# Designing a minibinder for a HipA N-terminal subdomain 1 protein

The target is a HipA N-terminal subdomain 1 domain-containing protein from Bacillales.

Target sequence: MRMKPFELWLIWQNVETRQHYHVGRLLLEDGIYTFSYATNGYRRKLAEAMDNGYRPHLAFPDTNKTYTSRNLFGPFARRLPDSRRPDYPSVLRELGLSSDCTEIDILRATGGILATDSYEFVSPILVKN

Starting binder: NNGTIIRPSFDEDYNMYLNVRSKKGYQRLLVVSESEKVIEDRKRIAEEVERLGKKSFTLSQFREILEKVVTSEELFRKVMDALQ

Predicted starting complex, target first:
């Protein structure tokens, strides 16, 4: 049985202008994670971000490559709450997640937000008309 | 609609973010479009949210906002589908 695809967009904010840029996409499909930079499609993508101070993530230096892994990429996994913290069950409960949730469920719920940078993951709703 | 709470926010270009808590858990949605009709709808939503003076809405309250101001059938449908 094929699992439903799971897609998040990686957004970067220039903290001086407060503009948001769609710089990348993380897809989970059939047990495989893929990450790629946003090089086509909607406005405020990688090229515009780079013109406005964005530098590619050090773990993904090739902006034309599609990165793949059977596990959530380390740079993104490190954005999740530490499962060793004593209050981890309460963290999941506050997020509305069950104890059998997956890392991608947590990433979607938290946005992967850290105080040390201006990245976040969002769930896109594409509307053409 | 018990338990679903929507907190809309907008950037300087009226890109619409929805912070949603529901039975599915938390998620942060971004409405993406290059359609001028949809961009205008996002502005109208932002204006109505500001007029109401509230930061969060139940599902039925947010649906009422969309019903009042949204002209794009696809925008309405896709947002409501994502919230349910």

Every structure and effect on binding here is a computed prediction, presumably a reasonable guess but never measured.

## The central strand and nearby loops

Q: Binder Arg28 forms a salt bridge with target Glu120, while binder Asp11 and Arg21 only graze the surface. What does Asp11Gln/Arg21Asn/Arg28Gln do?

A: It is predicted to weaken binding greatly, leaving no reliable pose. Losing the salt bridge is a plausible cause, though no edit is isolated.

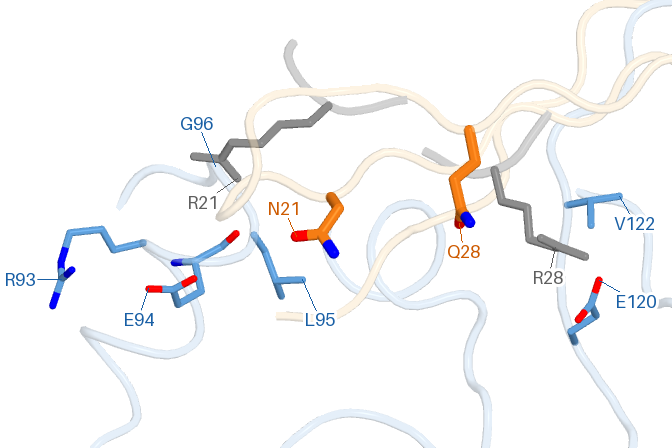
Arg28Gln and Arg21Asn on the parent's pose near target Glu94, Glu120 and Val122, with old side chains gray, new ones orange and target residues blue. The close-ups each come from a single predicted structure, whose polar contacts are dashed; the description keeps to bonds found in a majority of the models.

Q: Binder Leu29 rests against target Ile125. How does Leu29Glu fare?

A: The variant is predicted to bind worse. Glutamate still reaches that isoleucine, but a charge probably suits its nonpolar surface poorly.

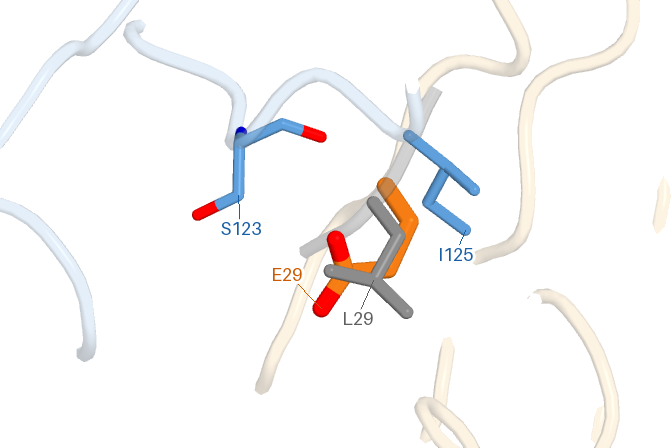
Leu29Glu beside target Ser123 and Ile125.

Q: What about Lys23Arg/Gly25Leu, in a binder loop that brushes target Gly96?

A: The predicted effect is strongly negative, with no dependable placement. The loop may need glycine's backbone freedom.

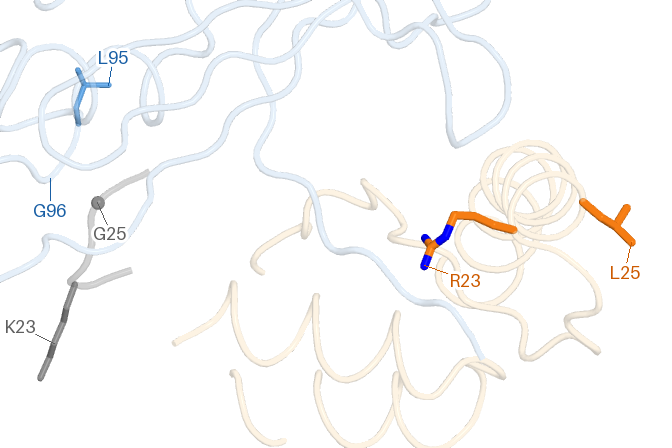
Lys23Arg and Gly25Leu on the parent's pose, near target Leu95 and Gly96.

Q: Binder Val32 touches target Trp9, Tyr42 and Leu126. What happens with Val32Thr?

A: It is predicted to strengthen binding, and this variant becomes the parent. Threonine keeps target Trp9 and the backbone hydrogen bonds to target Ile125 and Val127, but loses the other packing. Its branched shape suits a strand, as valine's does; the contacts do not explain the gain.

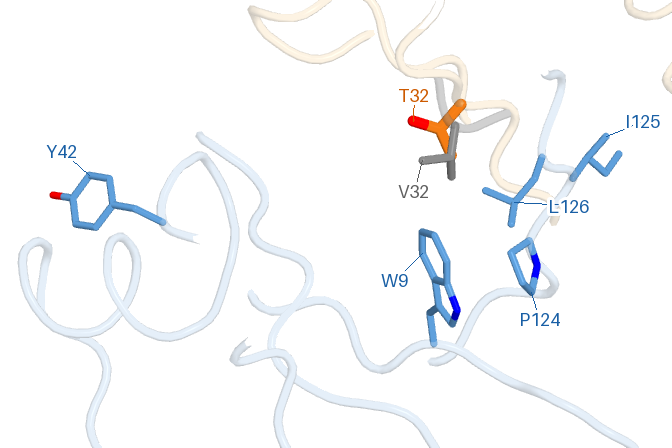
Val32Thr among target Trp9, Tyr42 and Leu126.

## The flanking contacts

Q: Binder Glu12 now pairs with target Arg44, and binder Tyr17 lies against target Ile11, His20 and Val122. What follows from Glu12Arg/Tyr17Glu?

A: Predicted binding is about the same, so the parent stays. The salt bridge goes and binder Glu17 approaches like-charged target Glu120, suggesting that neither original side chain is essential.

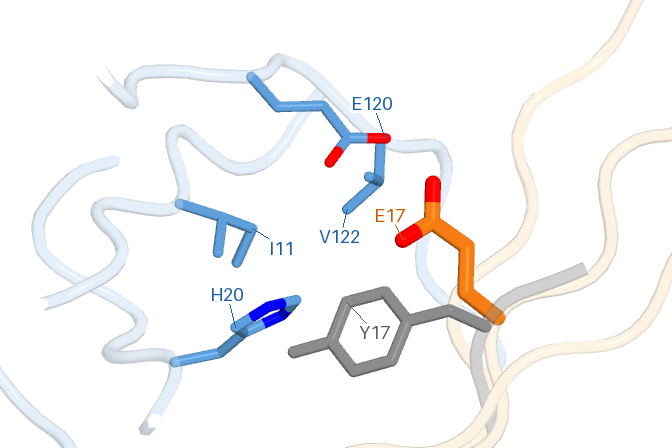
Tyr17Glu near target Ile11, His20, Glu120 and Val122.

Q: Binder Asp13 pairs with target Arg43 and Arg44, binder Lys37 skims target Asn129, and binder Glu74 hydrogen-bonds to the target backbone at Lys128 and Asn129. What does Asp13Phe/Lys37Tyr/Glu74Gln do?

A: The variant is predicted to bind far more weakly, without a trustworthy pose. Lost polar contacts may be responsible, but the edits cannot be separated.

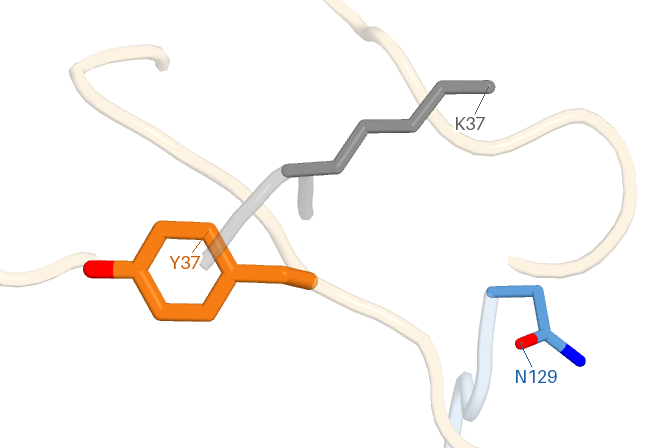
Lys37Tyr on the parent's pose, near target Asn129.

Q: Binder Glu12, Tyr26 and Leu29 meet target Arg44, Leu95 and Ile125, respectively. How does Glu12Arg/Tyr26Trp/Leu29Val compare?

A: Predicted binding hardly changes, and the parent is kept. The arginine hydrogen-bonds to the backbone of target Thr17, while tryptophan and valine retain the nonpolar contacts, which probably suffices.

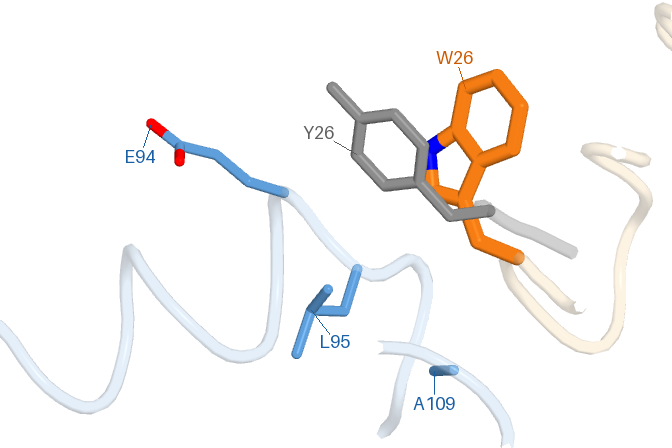
Tyr26Trp beside target Glu94, Leu95 and Ala109.

Q: Binder Ser33 and Leu75 both touch target Val127, and the serine also hydrogen-bonds to its backbone. What comes of Ser33Gln/Leu75Val?

A: The edits are predicted to weaken binding sharply. Both new residues touch the valine, but the serine's bond disappears, as do those from binder Ser72 and Glu74 to target Asn129. These bonds likely secure the end of the target strand.

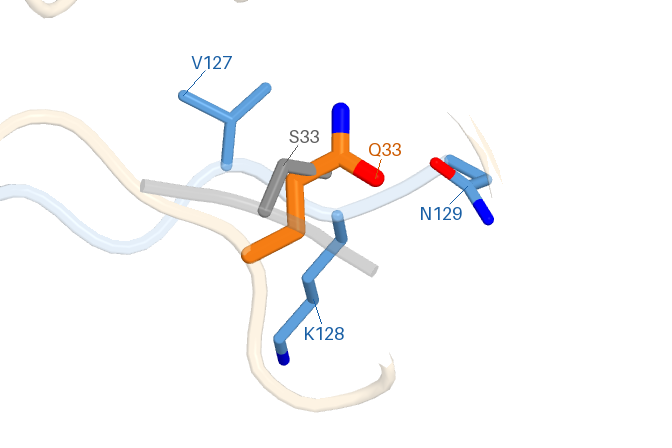
Ser33Gln near target Val127, Lys128 and Asn129.

## Side chains along the binder's sheet

Q: Binder Tyr26 leans on target Leu95, and binder Leu29 on target Ile125. What about Tyr26Leu/Leu29Phe?

A: This variant is predicted to bind more tightly and becomes the parent. The new leucine forms a backbone hydrogen bond with target Leu95, and phenylalanine covers target Ser123 as well as Ile125. Broader packing may help, though neither edit is tested alone.

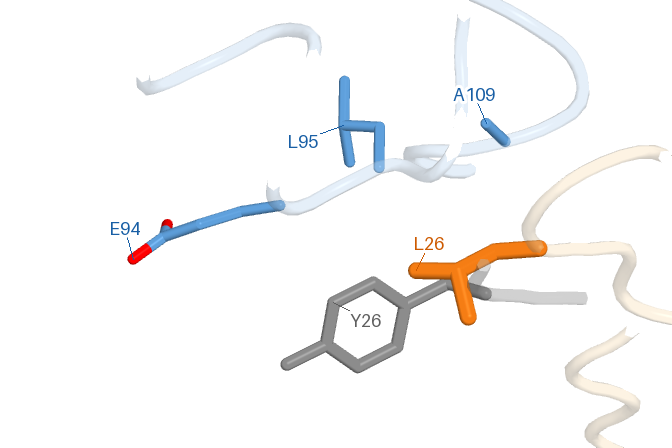
Tyr26Leu beside target Glu94, Leu95 and Ala109.

Q: Binder Tyr17 touches target His20, whereas binder Gln27 and Ile39 make no lasting target contact. What does Tyr17Ala/Gln27Arg/Ile39Arg do?

A: The predicted effect is roughly neutral, so the parent remains. None of the new residues engages the target steadily, and the tyrosine again looks dispensable.

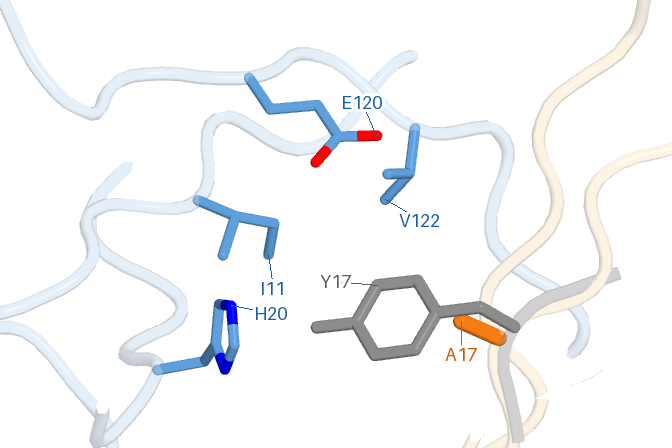
Tyr17Ala near target Ile11, His20, Glu120 and Val122.

Q: And Tyr17Ala/Gln27Arg/Ala46Lys, where binder Ala46 is a helix residue also lacking steady target contact?

A: The predicted effect is positive, and all three edits carry forward. Binder Arg27 lies against target Arg108 despite their like charges, and the backbone of binder Lys24 hydrogen-bonds to the same residue. Binder Lys46 makes no steady contact, so adding it, or keeping binder Ile39, may help indirectly through the fold.

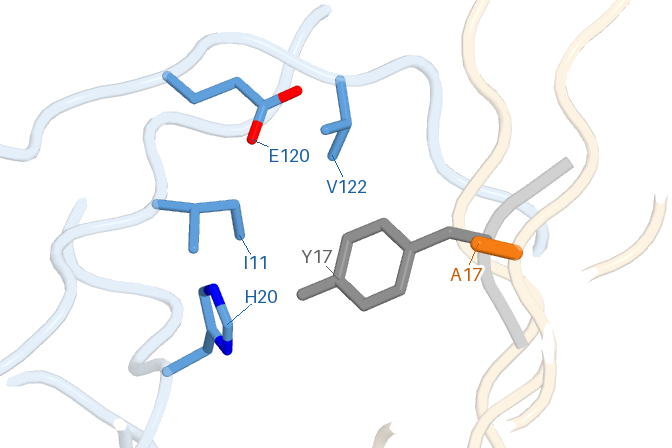
Tyr17Ala with target Ile11, His20, Glu120 and Val122.

## The two ends of the paired strand

Q: Binder Lys24 bonds to target Arg108, binder Leu26 touches target Leu95 and Ala109, and binder Glu74 holds target Lys128 and Asn129. How does Lys24Glu/Leu26Val/Glu74Arg fare?

A: It is predicted to bind more weakly. Valine preserves the leucine's contacts, but hydrogen bonds to target Arg108 and the Asn129 backbone vanish, perhaps loosening both ends.

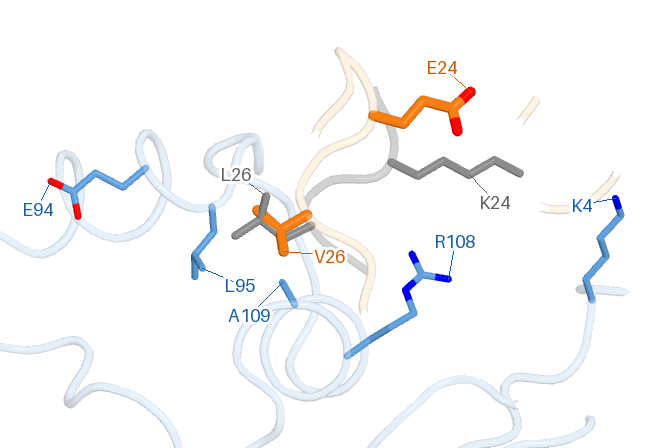
Leu26Val and Lys24Glu near target Lys4, Leu95, Arg108 and Ala109.

Q: Binder Glu12, Leu26 and Val31 contact target His20, Leu95 and Ile125, respectively. What results from Glu12Tyr/Leu26Met/Val31Tyr?

A: The variant is predicted to bind much worse. Both tyrosines find contacts, but methionine hardly reaches target Leu95, and binder Lys24 and Arg27 release target Arg108. Packing elsewhere apparently cannot compensate.

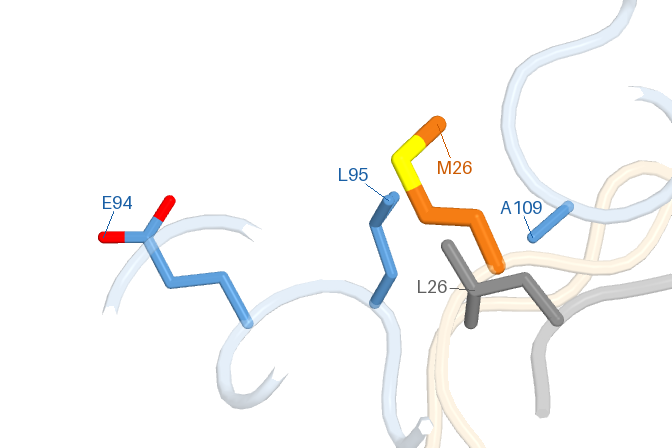
Leu26Met beside target Glu94, Leu95 and Ala109.

Q: Binder Leu26 sits on target Leu95 and Ala109, and binder Ser33 bonds to target Val127. What does Leu26Val/Ser33Tyr do?

A: The predicted effect is negative. Valine loses target Ala109, and tyrosine fails to make the serine's hydrogen bond, probably because it is too long.

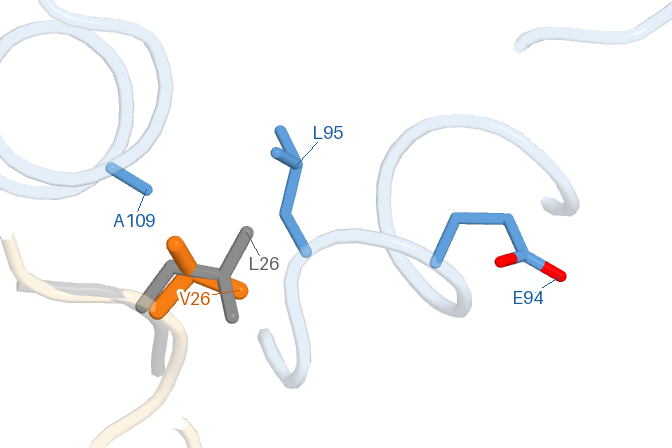
Leu26Val beside target Glu94, Leu95 and Ala109.

Q: Binder Lys24, Leu26 and Leu75 meet target Arg108, Leu95 and Val127, respectively. What about Lys24Gln/Leu26Asp/Leu75Pro?

A: This is predicted to weaken binding severely. The edited positions keep their contacts, but binder Ser72 and Glu74 lose bonds to the target backbone. Proline may distort its helix, and aspartate may be costly beside nonpolar residues.

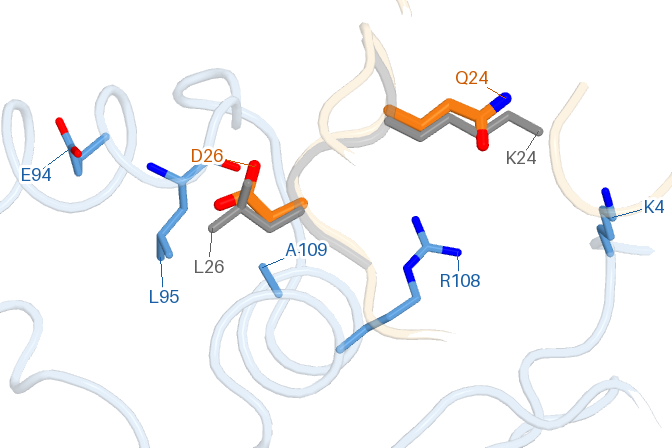
Leu26Asp and Lys24Gln near target Lys4, Leu95, Arg108 and Ala109.

Q: Binder Glu34 lightly brushes target Val127. What does Glu34His do?

A: The variant is predicted to bind far worse. Histidine makes equally little contact, and the distant bond from binder Lys24 to target Arg108 is lost. The local contacts do not explain so large a drop.

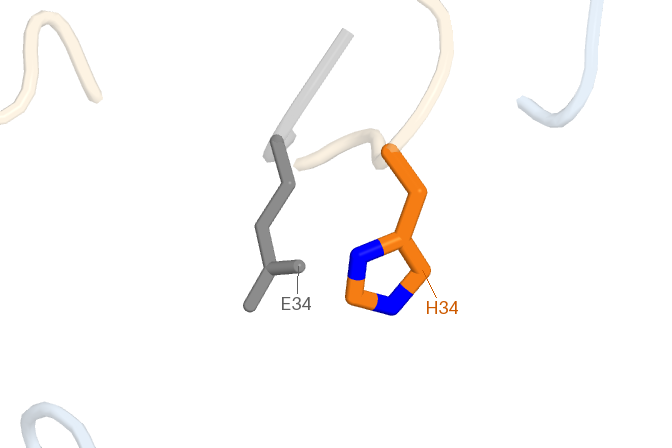
Glu34His, with no target residue close enough to be drawn.

Q: Binder Gly25 skims target Gly96, and binder Arg28 forms its salt bridge with target Glu120. What follows from Gly25Lys/Arg28Met?

A: The predicted effect is strongly negative. Lysine touches target Gly96, while methionine keeps the backbone pairing but cannot form the salt bridge. Either that loss or a strained loop could be responsible.

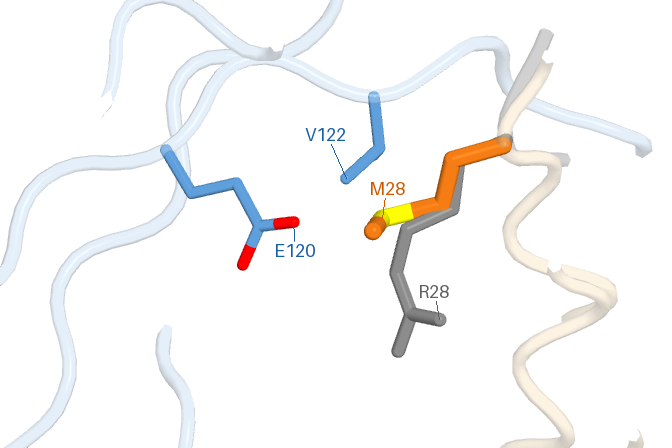
Arg28Met beside target Glu120 and Val122.

## The whole interface

The best design carries Tyr17Ala/Tyr26Leu/Gln27Arg/Leu29Phe/Val32Thr/Ala46Lys and is predicted to bind far more tightly than the starting binder.

Final sequence: NNGTIIRPSFDEDYNMALNVRSKKGLRRFLVTSESEKVIEDRKRIKEEVERLGKKSFTLSQFREILEKVVTSEELFRKVMDALQ

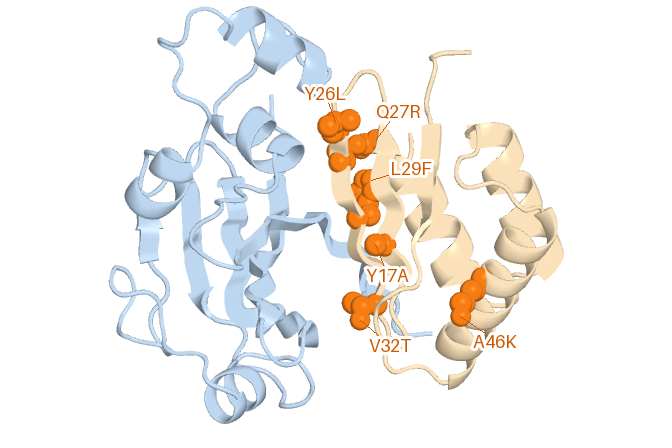
The final complex, with the target pale blue, the binder pale orange and side chains that differ from the start as orange spheres.

The predictions favor a binder strand whose residues 28, 30 and 32 pair with the target backbone at Ser123, Ile125 and Val127. Along it, they favor arginine at 28 facing target Glu120, threonine at 32 beside target Trp9, and nonpolar side chains at 26 and 29 against target Leu95 and Ile125, with leucine and phenylalanine the best pair tried. Binder Ser33, Ser72 and Glu74 supply hydrogen bonds to the end of the target chain.

Binder positions 12 and 17 appear more forgiving. The predictions argue against glutamate at binder position 29 and histidine at 34. Less certainly, because the edits come in groups, they also disfavor replacing binder Gly25, enlarging binder Ser33, or putting valine or proline in place of binder Leu75.